How can an antibody grip a surface made largely of loops? This site on a DUF6970 domain-containing protein from Bacteroidota mixes aromatic rings and prolines, which favor burial, with charges and backbone groups that need polar partners once water is displaced. All structures and binding effects here are computed rather than measured, and may be mistaken.

Target: MDALIDKLKKDELTYPPAAVYQYNYNNQRVYFVPAPCCDFFSTLYNDSCRVIAHPDGGITGRGDGRATDFFELRTDEVKIWEDIRKP

Starting antibody Fv: VH: EVQLVESGGGLVQPGGSLRLSCAASGFTFKNAIMHWVRQAPGKGLEWVAYIWLVVNSPSYADSVKGRFTISADTSKNTAYLQMNSLRAEDTAVYYCARTDFGSGGAMAYWGQGTLVTVSS VL: DIQMTQSPSSLSASVGDRVTITCRASQSISNKLAWYQQKPGKAPKLLIYSASNLQSGVPSRFSGSRSGTDFTLTISSLQPEDFATYYCQQLRRVPLTFGQGTKVEIK

This is the structural model for those sequences.
Amino acid sequence: MDALIDKLKKDELTYPPAAVYQYNYNNQRVYFVPAPCCDFFSTLYNDSCRVIAHPDGGITGRGDGRATDFFELRTDEVKIWEDIRKP
Amino acid sequence: EVQLVESGGGLVQPGGSLRLSCAASGFTFKNAIMHWVRQAPGKGLEWVAYIWLVVNSPSYADSVKGRFTISADTSKNTAYLQMNSLRAEDTAVYYCARTDFGSGGAMAYWGQGTLVTVSS
Amino acid sequence: DIQMTQSPSSLSASVGDRVTITCRASQSISNKLAWYQQKPGKAPKLLIYSASNLQSGVPSRFSGSRSGTDFTLTISSLQPEDFATYYCQQLRRVPLTFGQGTKVEIK
Repeated sequence: MDALIDKLKKDELTYPPAAVYQYNYNNQRVYFVPAPCCDFFSTLYNDSCRVIAHPDGGITGRGDGRATDFFELRTDEVKIWEDIRKP
Repeated sequence: EVQLVESGGGLVQPGGSLRLSCAASGFTFKNAIMHWVRQAPGKGLEWVAYIWLVVNSPSYADSVKGRFTISADTSKNTAYLQMNSLRAEDTAVYYCARTDFGSGGAMAYWGQGTLVTVSS
Repeated sequence: DIQMTQSPSSLSASVGDRVTITCRASQSISNKLAWYQQKPGKAPKLLIYSASNLQSGVPSRFSGSRSGTDFTLTISSLQPEDFATYYCQQLRRVPLTFGQGTKVEIK
């Protein structure tokens, strides 16, 4: 996840700020990068930092149709990083 | 049809507390960014706070940070603004607003507003 | 914080006039700007998002444009229902600051 955070730090600051969250989902540790708005997908990563789903976001707000139960079943939320850079 | 209805405004003394509610209908609440925006009498608009519902993450204007708390109850489709340590300069109409997918993060939906008056 | 300087603060115009209102951002905000209309005693209404995109249900006489950090709302032919106060808002980063507003009055 450190490499992902380093990549996100290269992006322009946004509202909401970029962030990475850790959860338990289906007995696995997962990492979630929420979409900042509208046309962007959110991204769910497994504990090996491989993309497993885009549960929401995109033009329709419905992601890629995978892990649609993530928001119902996720537990143990930890915010592990948030972009706090100032202008 | 998206609707937002604010409630909970009233007259309160300086140092007092008040809780505003924003009841929402006509959309999936959990995929929204909900905002509070205030307008002092005869003045312009001031952004107060938002909550990013998908990760329950709030953000606040410096003028209210530490005194106001935004929260949401998705089972009731309702956002809240808990206002503590109120000051005369907090006197305003408080609007709740919501972003829409495809509106570039802009506040596409607004409630009617609820008046908060902070006065001795 | 990003300051939004809106001008003019007020203007008088006649039905049929072309009206332009400007907002200047104190730093780059890309296209992350919205325009709102507000009538007395009413909530704001979104007109333009992402600097130039017309919100659904908004009349085509409204348009928005960007040149660097300067943003313009244009009403091509002012109608009686357009007498209101107009606000810009930057949506690039918190705090999500508004301009001071422009009151458009009947001449």

Numbering runs sequentially along each chain. H: and L: mark the binder's heavy and light chains; target residues have no prefix. Each round mutates the reference, the best design so far.

## Round 1: H:Ser57

Q: In CDR-H2, H:Ser57 grazes Tyr21, Lys79 and Glu82. Would H:Ser57Ile likely compromise the binder's hold?

A: Yes, the predicted hold is far weaker, so serine stays. No reliable pose emerges, but a larger, nonpolar side chain may suit these polar neighbors poorly.

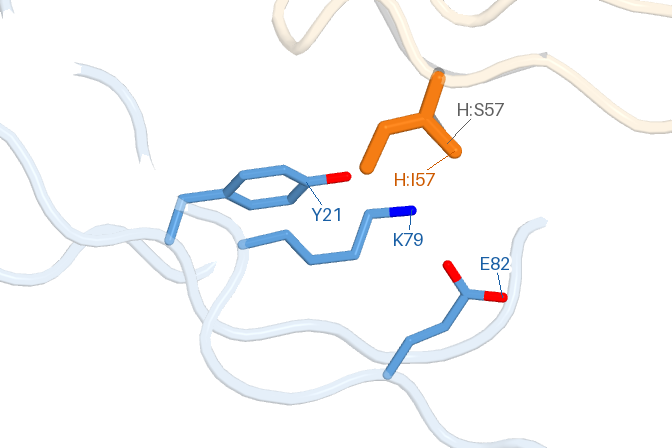
H:Ser57Ile overlaid on the reference pose near Tyr21, Lys79 and Glu82, with the old side chain gray, the new orange and target residues blue. In every panel, a dashed line is a polar contact in that particular model; only those that persist from model to model count as bonds in the text.

## Round 2: H:Asn31, H:Val55

Q: H:Asn31 in CDR-H1 brushes Asp56 and Gly61; H:Val55 in CDR-H2 rests against Tyr21, Phe32 and Pro34. Might H:Asn31Asp with H:Val55Ile bind more poorly?

A: Yes, much poorer binding is expected, and both are dropped. The placement is uncertain; repulsion from Asp56 or crowding by isoleucine could contribute.

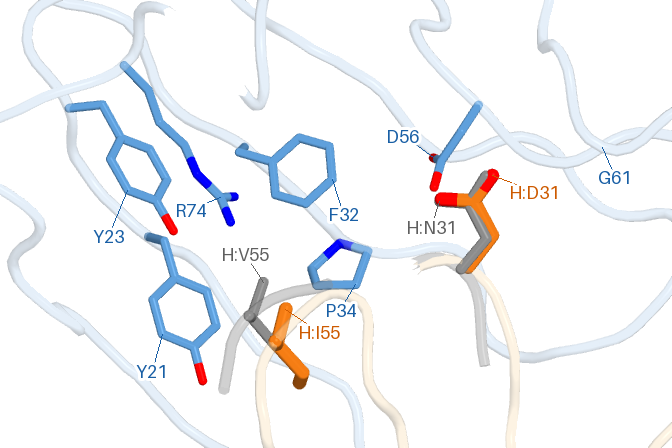
H:Val55Ile and H:Asn31Asp, with Tyr21, Phe32, Pro34 and Asp56.

## Round 3: H:Ser57, H:Gly104

Q: H:Ser57His alters the serine near Tyr21 and Lys79, and H:Gly104Ser a CDR-H3 glycine skimming Cys38. Is binding stronger or weaker?

A: Weaker, by prediction, so the reference stands. Without a dependable structure, we can only suspect that histidine is too bulky here.

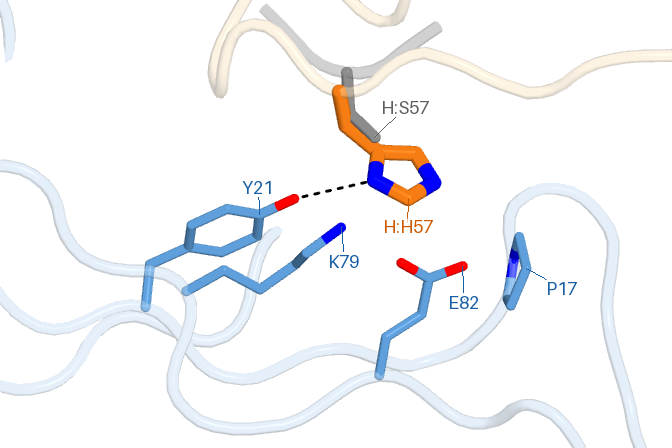
H:Ser57His, with Pro17, Tyr21, Lys79 and Glu82.

## Round 4: H:Trp52, L:Arg93, L:Leu96

Q: H:Trp52 in CDR-H2 covers Pro16, Pro34 and Ala35; in CDR-L3, L:Arg93 meets Pro87 and L:Leu96 meets Tyr15. Is binding preserved, improved or reduced following H:Trp52Met, L:Arg93Trp and L:Leu96Ile?

A: Predicted binding is reduced, and none is kept. The geometry is unresolved, though prolines favor aromatic faces, which methionine lacks.

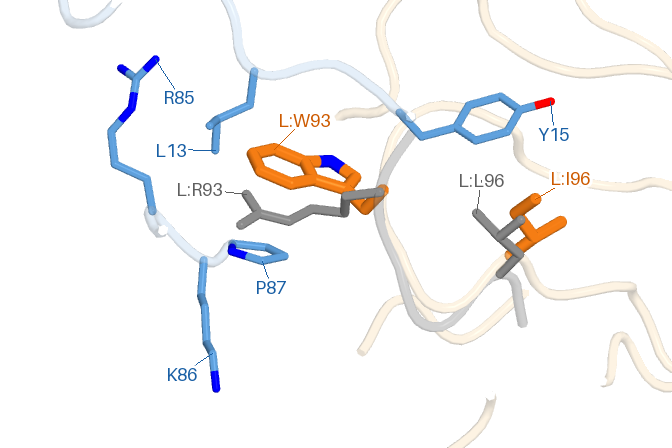
L:Arg93Trp and L:Leu96Ile, with Leu13, Tyr15 and Pro87.

## Round 5: H:Phe29, H:Lys30, L:Arg93

Q: In CDR-H1, H:Phe29 has no steady partner and H:Lys30 grazes Phe71; L:Arg93 leans on Pro87. Are H:Phe29Tyr, H:Lys30Arg and L:Arg93Phe together enhancing, neutral or detrimental for affinity?

A: Enhancing, as modelled; this becomes the reference. H:Tyr29 reaches Gly61, H:Arg30 lies against Phe71 and forms a salt bridge with Glu72, and L:Phe93 contacts Leu13 and Pro87. H:Asn31 also gains a hydrogen bond to Ala35's backbone. Charge pairing and nonpolar burial probably help, though their shares cannot be separated.

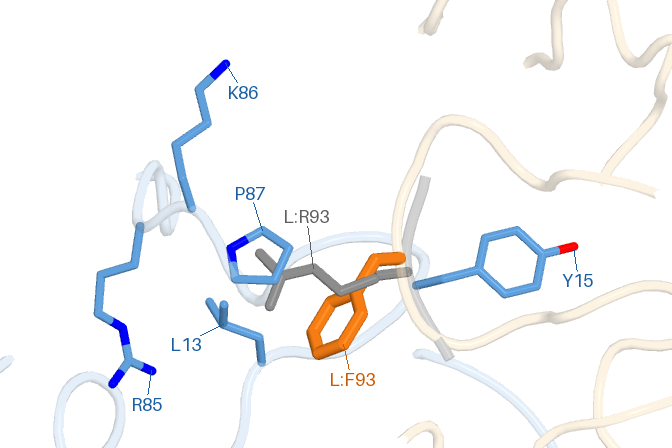
L:Arg93Phe, with Leu13, Tyr15 and Pro87.

## Round 6: H:Trp52, H:Val55, H:Gly104

Q: H:Trp52 now touches Pro16, Pro34 and Pro36, H:Val55 meets Tyr21, Phe32 and Pro34, and H:Gly104 skims Cys38. Would H:Trp52Phe, H:Val55Lys and H:Gly104Asp likely loosen the hold?

A: Yes, a severe loss is predicted, and all are discarded. No pose is trustworthy, but a smaller ring, a buried lysine or an acid near Asp39 could each be costly.

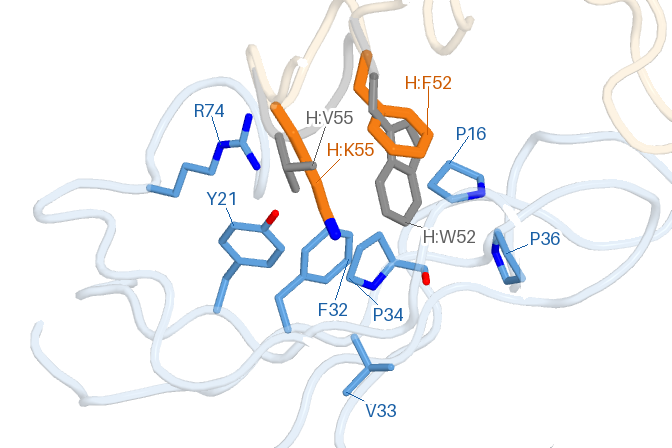
H:Val55Lys and H:Trp52Phe overlaid on the reference pose, with Pro16, Tyr21, Phe32 and Pro34.

## Round 7: H:Val55, H:Gly104, H:Gly105

Q: H:Val55 occupies its nonpolar patch, H:Gly104 borders Cys38, and the backbone of H:Gly105 in CDR-H3 hydrogen-bonds to Tyr15. Might H:Val55Gln, H:Gly104Ile and H:Gly105Tyr give poorer binding?

A: Yes, far poorer binding is expected, leaving the reference unchanged. With no settled pose, a buried polar amide and an overcrowded loop are only guesses.

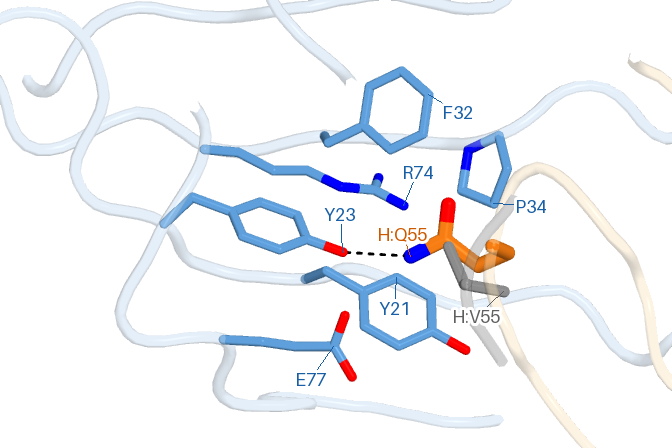
H:Val55Gln, with Tyr21, Phe32 and Pro34.

## Round 8: H:Asn31, L:Leu96

Q: H:Asn31 bonds to Ala35's backbone and touches Asp56, while L:Leu96 flanks Tyr15. Which word fits binding after H:Asn31Arg and L:Leu96Phe: stronger or weaker?

A: Weaker, by a wide computed margin, so neither survives. The binder cannot be placed reliably; either larger residue might overfill a snug space.

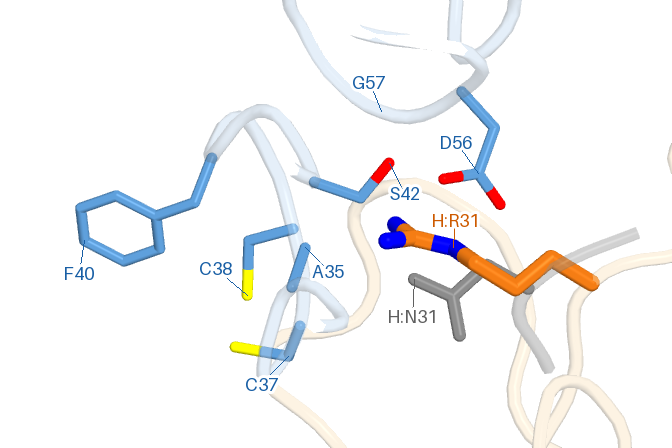
H:Asn31Arg, with Ala35, Cys37 and Asp56.

## Round 9: H:Val55, L:Arg92

Q: H:Val55 sits against Tyr21, Phe32 and Pro34. L:Arg92 in CDR-L3 pairs with Glu12 and shares a backbone hydrogen bond with Tyr15. Do H:Val55Trp and L:Arg92Ile preserve, improve or reduce binding?

A: They sharply reduce predicted binding and are dropped. No clear arrangement emerges, but tryptophan may be oversized, and isoleucine cannot form a salt bridge.

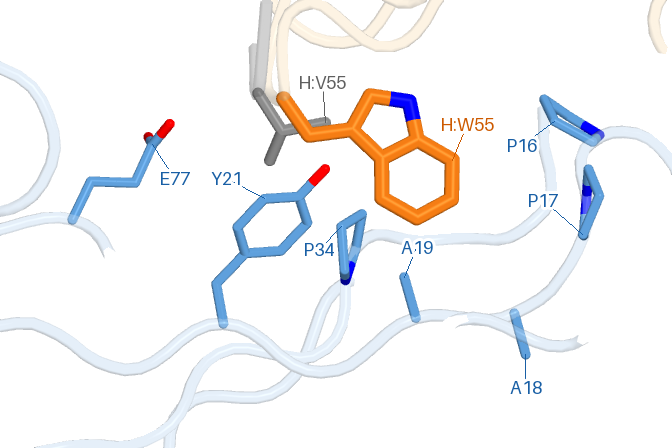
H:Val55Trp, with Pro16, Tyr21 and Pro34.

## Round 10: H:Gly104, H:Gly105

Q: These glycines offer a glancing contact with Cys38 and a backbone bond to Tyr15, respectively. How would you classify H:Gly104Ser with H:Gly105Arg: enhancing, neutral or detrimental?

A: Strongly enhancing for predicted affinity; both join the reference. H:Arg105 keeps the backbone bond, lies along Tyr15 and Cys37, and hydrogen-bonds to Pro36's backbone. H:Ser104 only brushes Cys37 and Cys38. Elsewhere, H:Val54 gains Phe32 and H:Phe101 gains Asp39, while H:Tyr29 loses Gly61 and H:Trp52 loses Pro36. Arginine's long stem and polar tip plausibly suit this mixed surface, although neither mutation is tested alone.

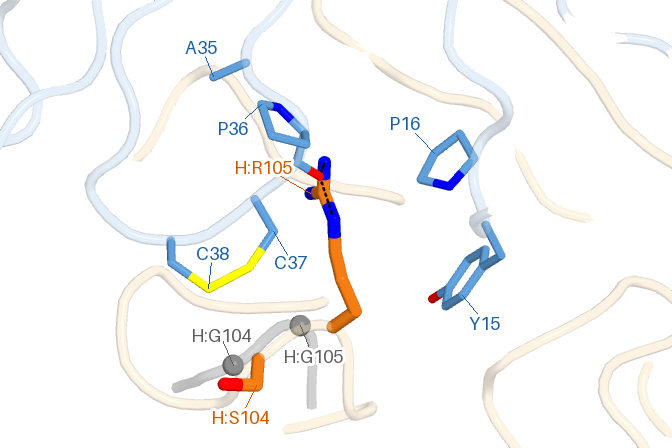
H:Gly105Arg and H:Gly104Ser, with Tyr15, Pro36, Cys37 and Cys38.

## Round 11: H:Val55, H:Arg105, L:Leu91

Q: H:Val55 fills its patch, H:Arg105 spans Tyr15, Pro36 and Cys37, and L:Leu91 in CDR-L3 abuts Tyr15. Would H:Val55Ala, H:Arg105Tyr and L:Leu91Met likely compromise the hold?

A: Yes, the modelled hold weakens greatly, so the reference remains. The pose is doubtful; alanine may leave a cavity, and rigid tyrosine may miss arginine's contacts.

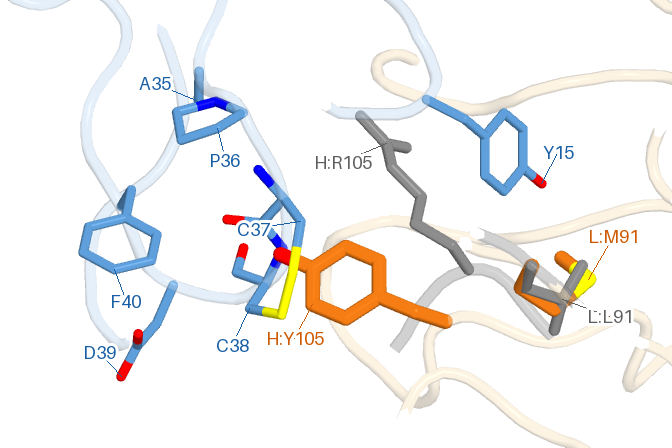
H:Arg105Tyr and L:Leu91Met overlaid on the reference pose, with Tyr15, Pro36 and Cys37.

## Round 12: H:Ser104, L:Arg92

Q: H:Ser104 lightly touches Cys37 and Cys38, and L:Arg92 pairs with Glu12. Might H:Ser104Arg with L:Arg92Lys bind more poorly?

A: No, better binding is expected, and both carry forward. H:Arg104 settles against both cysteines and forms a salt bridge with Asp39, while L:Lys92 retains the bridge to Glu12. The added charge pair is a likely contributor, though lysine may also help.

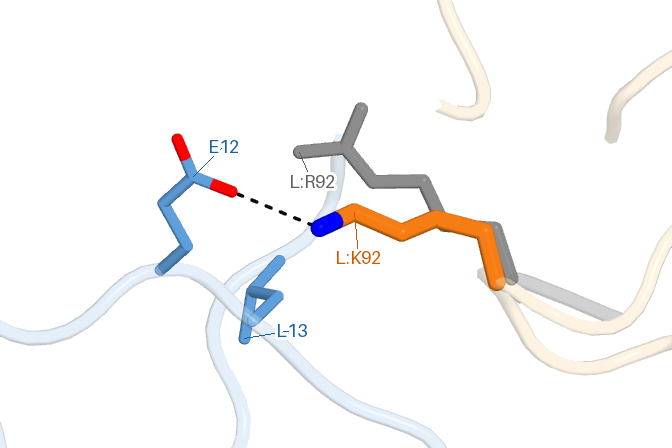
L:Arg92Lys, with Glu12 and Leu13.

## Round 13: H:Ser57

Q: H:Ser57 now hydrogen-bonds to Tyr21 and Lys79. Does H:Ser57Thr make binding stronger or weaker?

A: Stronger, as computed, giving a new reference. Threonine keeps only the Tyr21 bond, so contacts do not explain the gain. Its branch may steady the loop while it retains the small hydroxyl group that isoleucine and histidine lack.

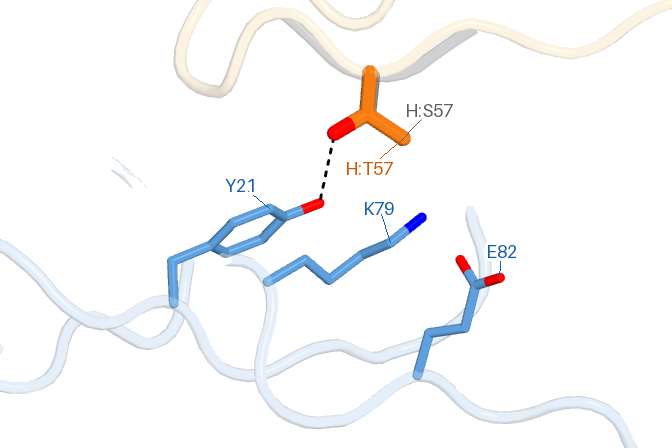
H:Ser57Thr, with Tyr21, Lys79 and Glu82.

## Round 14: H:Tyr29, L:Phe93

Q: H:Tyr29 now rests on Cys38 and bonds to its backbone; L:Phe93 covers Leu13 and Pro87. Is binding preserved, improved or reduced following H:Tyr29Arg and L:Phe93Met?

A: Reduced, in the prediction, so both rings stay. H:Arg29 turns to Gly61 and the backbones of Gly58 and Ile59, and L:Met93 keeps only Pro87. H:Val54 and H:Arg105 gain contacts, but H:His35 loses its Tyr15 hydrogen bond, H:Phe101 its Gly61 contact and H:Arg104 its salt bridge. These losses apparently outweigh the gains.

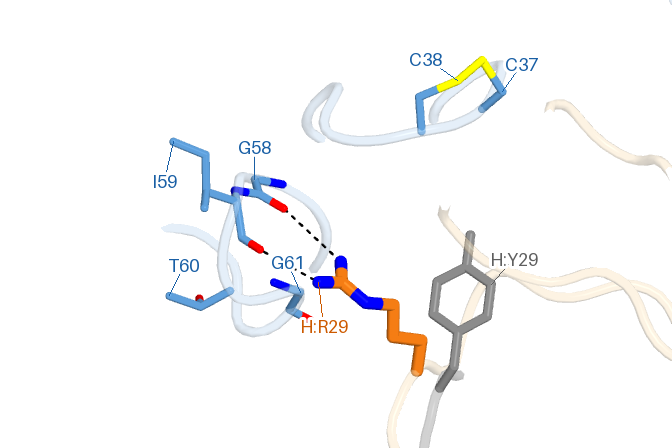
H:Tyr29Arg, with Cys38, Gly58, Ile59 and Gly61.

## Round 15: H:Tyr29, H:Phe101

Q: H:Tyr29 engages Cys38, and H:Phe101 in CDR-H3 meets Cys38, Asp39 and Gly61. Is H:Tyr29Ile with H:Phe101Trp enhancing, neutral or detrimental?

A: Highly detrimental to computed affinity; neither is adopted. H:Trp101 contacts Cys37, Cys38, Gly57 and Gly61 and bonds to the backbones of Cys38 and Gly58, while H:Val54 gains Phe32. However, H:Ile29 has no steady partner and H:Asn31 loses its Ala35 bond. The larger ring may win its contacts at CDR-H1's expense.

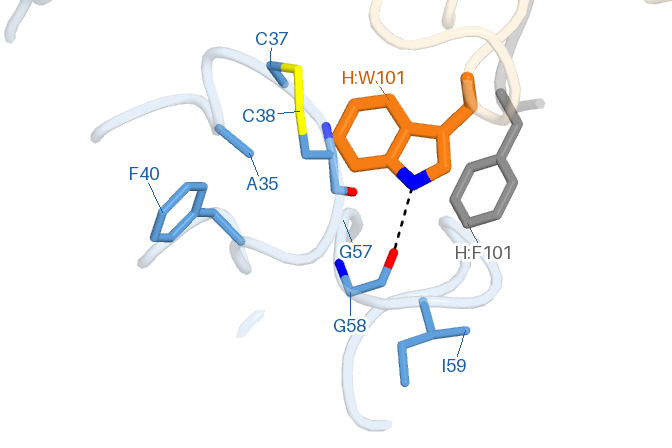
H:Phe101Trp, with Cys37, Cys38, Gly57 and Gly58.

## Round 16: H:Arg30, H:Val55

Q: H:Arg30 engages Phe71 and Glu72, and H:Val55 touches Tyr21, Phe32 and Pro34. Would H:Arg30Tyr with H:Val55Ile likely compromise the hold?

A: Yes, a far weaker hold is predicted, and both are dropped. H:Ile55 keeps valine's partners, but H:Tyr30 merely grazes Asp56. H:Arg105 gains Pro16, while H:Tyr29 loses its Cys38 packing and L:Lys92 its bond to Leu13's backbone. The missing Glu72 salt bridge probably matters, though isoleucine, also present in round 2, may share the blame.

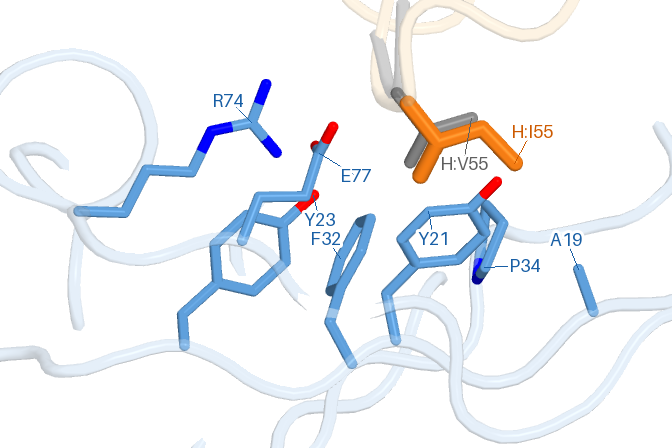
H:Val55Ile, with Tyr21, Phe32 and Pro34.

## What the target wants

The best design is the reference from round 13, predicted to bind far better than the start. It carries H:Phe29Tyr, H:Lys30Arg, H:Ser57Thr, H:Gly104Arg, H:Gly105Arg, L:Arg92Lys and L:Arg93Phe.

Final design: VH: EVQLVESGGGLVQPGGSLRLSCAASGFTYRNAIMHWVRQAPGKGLEWVAYIWLVVNTPSYADSVKGRFTISADTSKNTAYLQMNSLRAEDTAVYYCARTDFGSRRAMAYWGQGTLVTVSS VL: DIQMTQSPSSLSASVGDRVTITCRASQSISNKLAWYQQKPGKAPKLLIYSASNLQSGVPSRFSGSRSGTDFTLTISSLQPEDFATYYCQQLKFVPLTFGQGTKVEIK

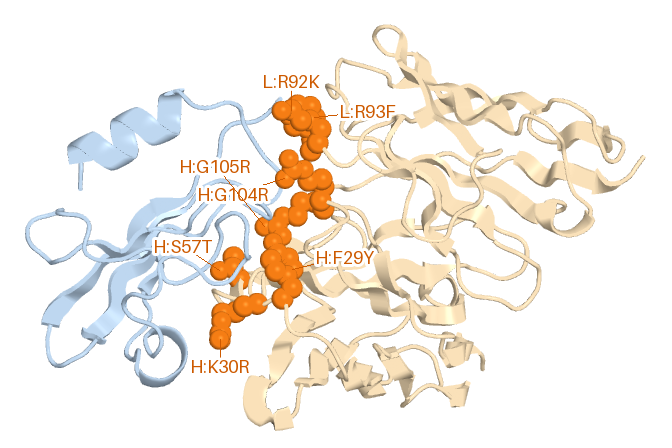
The final complex, with the target pale blue, the binder pale orange and side chains that differ from the start as orange spheres.

The predictions favor a largely nonpolar core: H:Ile33, H:His35, H:Tyr50, L:Leu91 and L:Leu96 around Tyr15, H:Trp52 against Pro16 and Pro34, compact valines at H:54 and H:55, and H:Phe101 beside Cys38. Around it, they favor positive side chains at H:30, H:104 and L:92, facing Glu72, Asp39 and Glu12, and arginine at H:105 linking Tyr15 to Pro36's backbone. They also prefer tyrosine at H:29, phenylalanine at L:93 and a small hydroxyl residue, threonine, at H:57.

They discourage removing salt bridges, shrinking H:Trp52, putting bulk at H:57 or tyrosine at H:105, and replacing H:Asn31, H:Val55 or L:Leu96. Only H:57 is ever mutated alone, so the other preferences are inferred from combinations.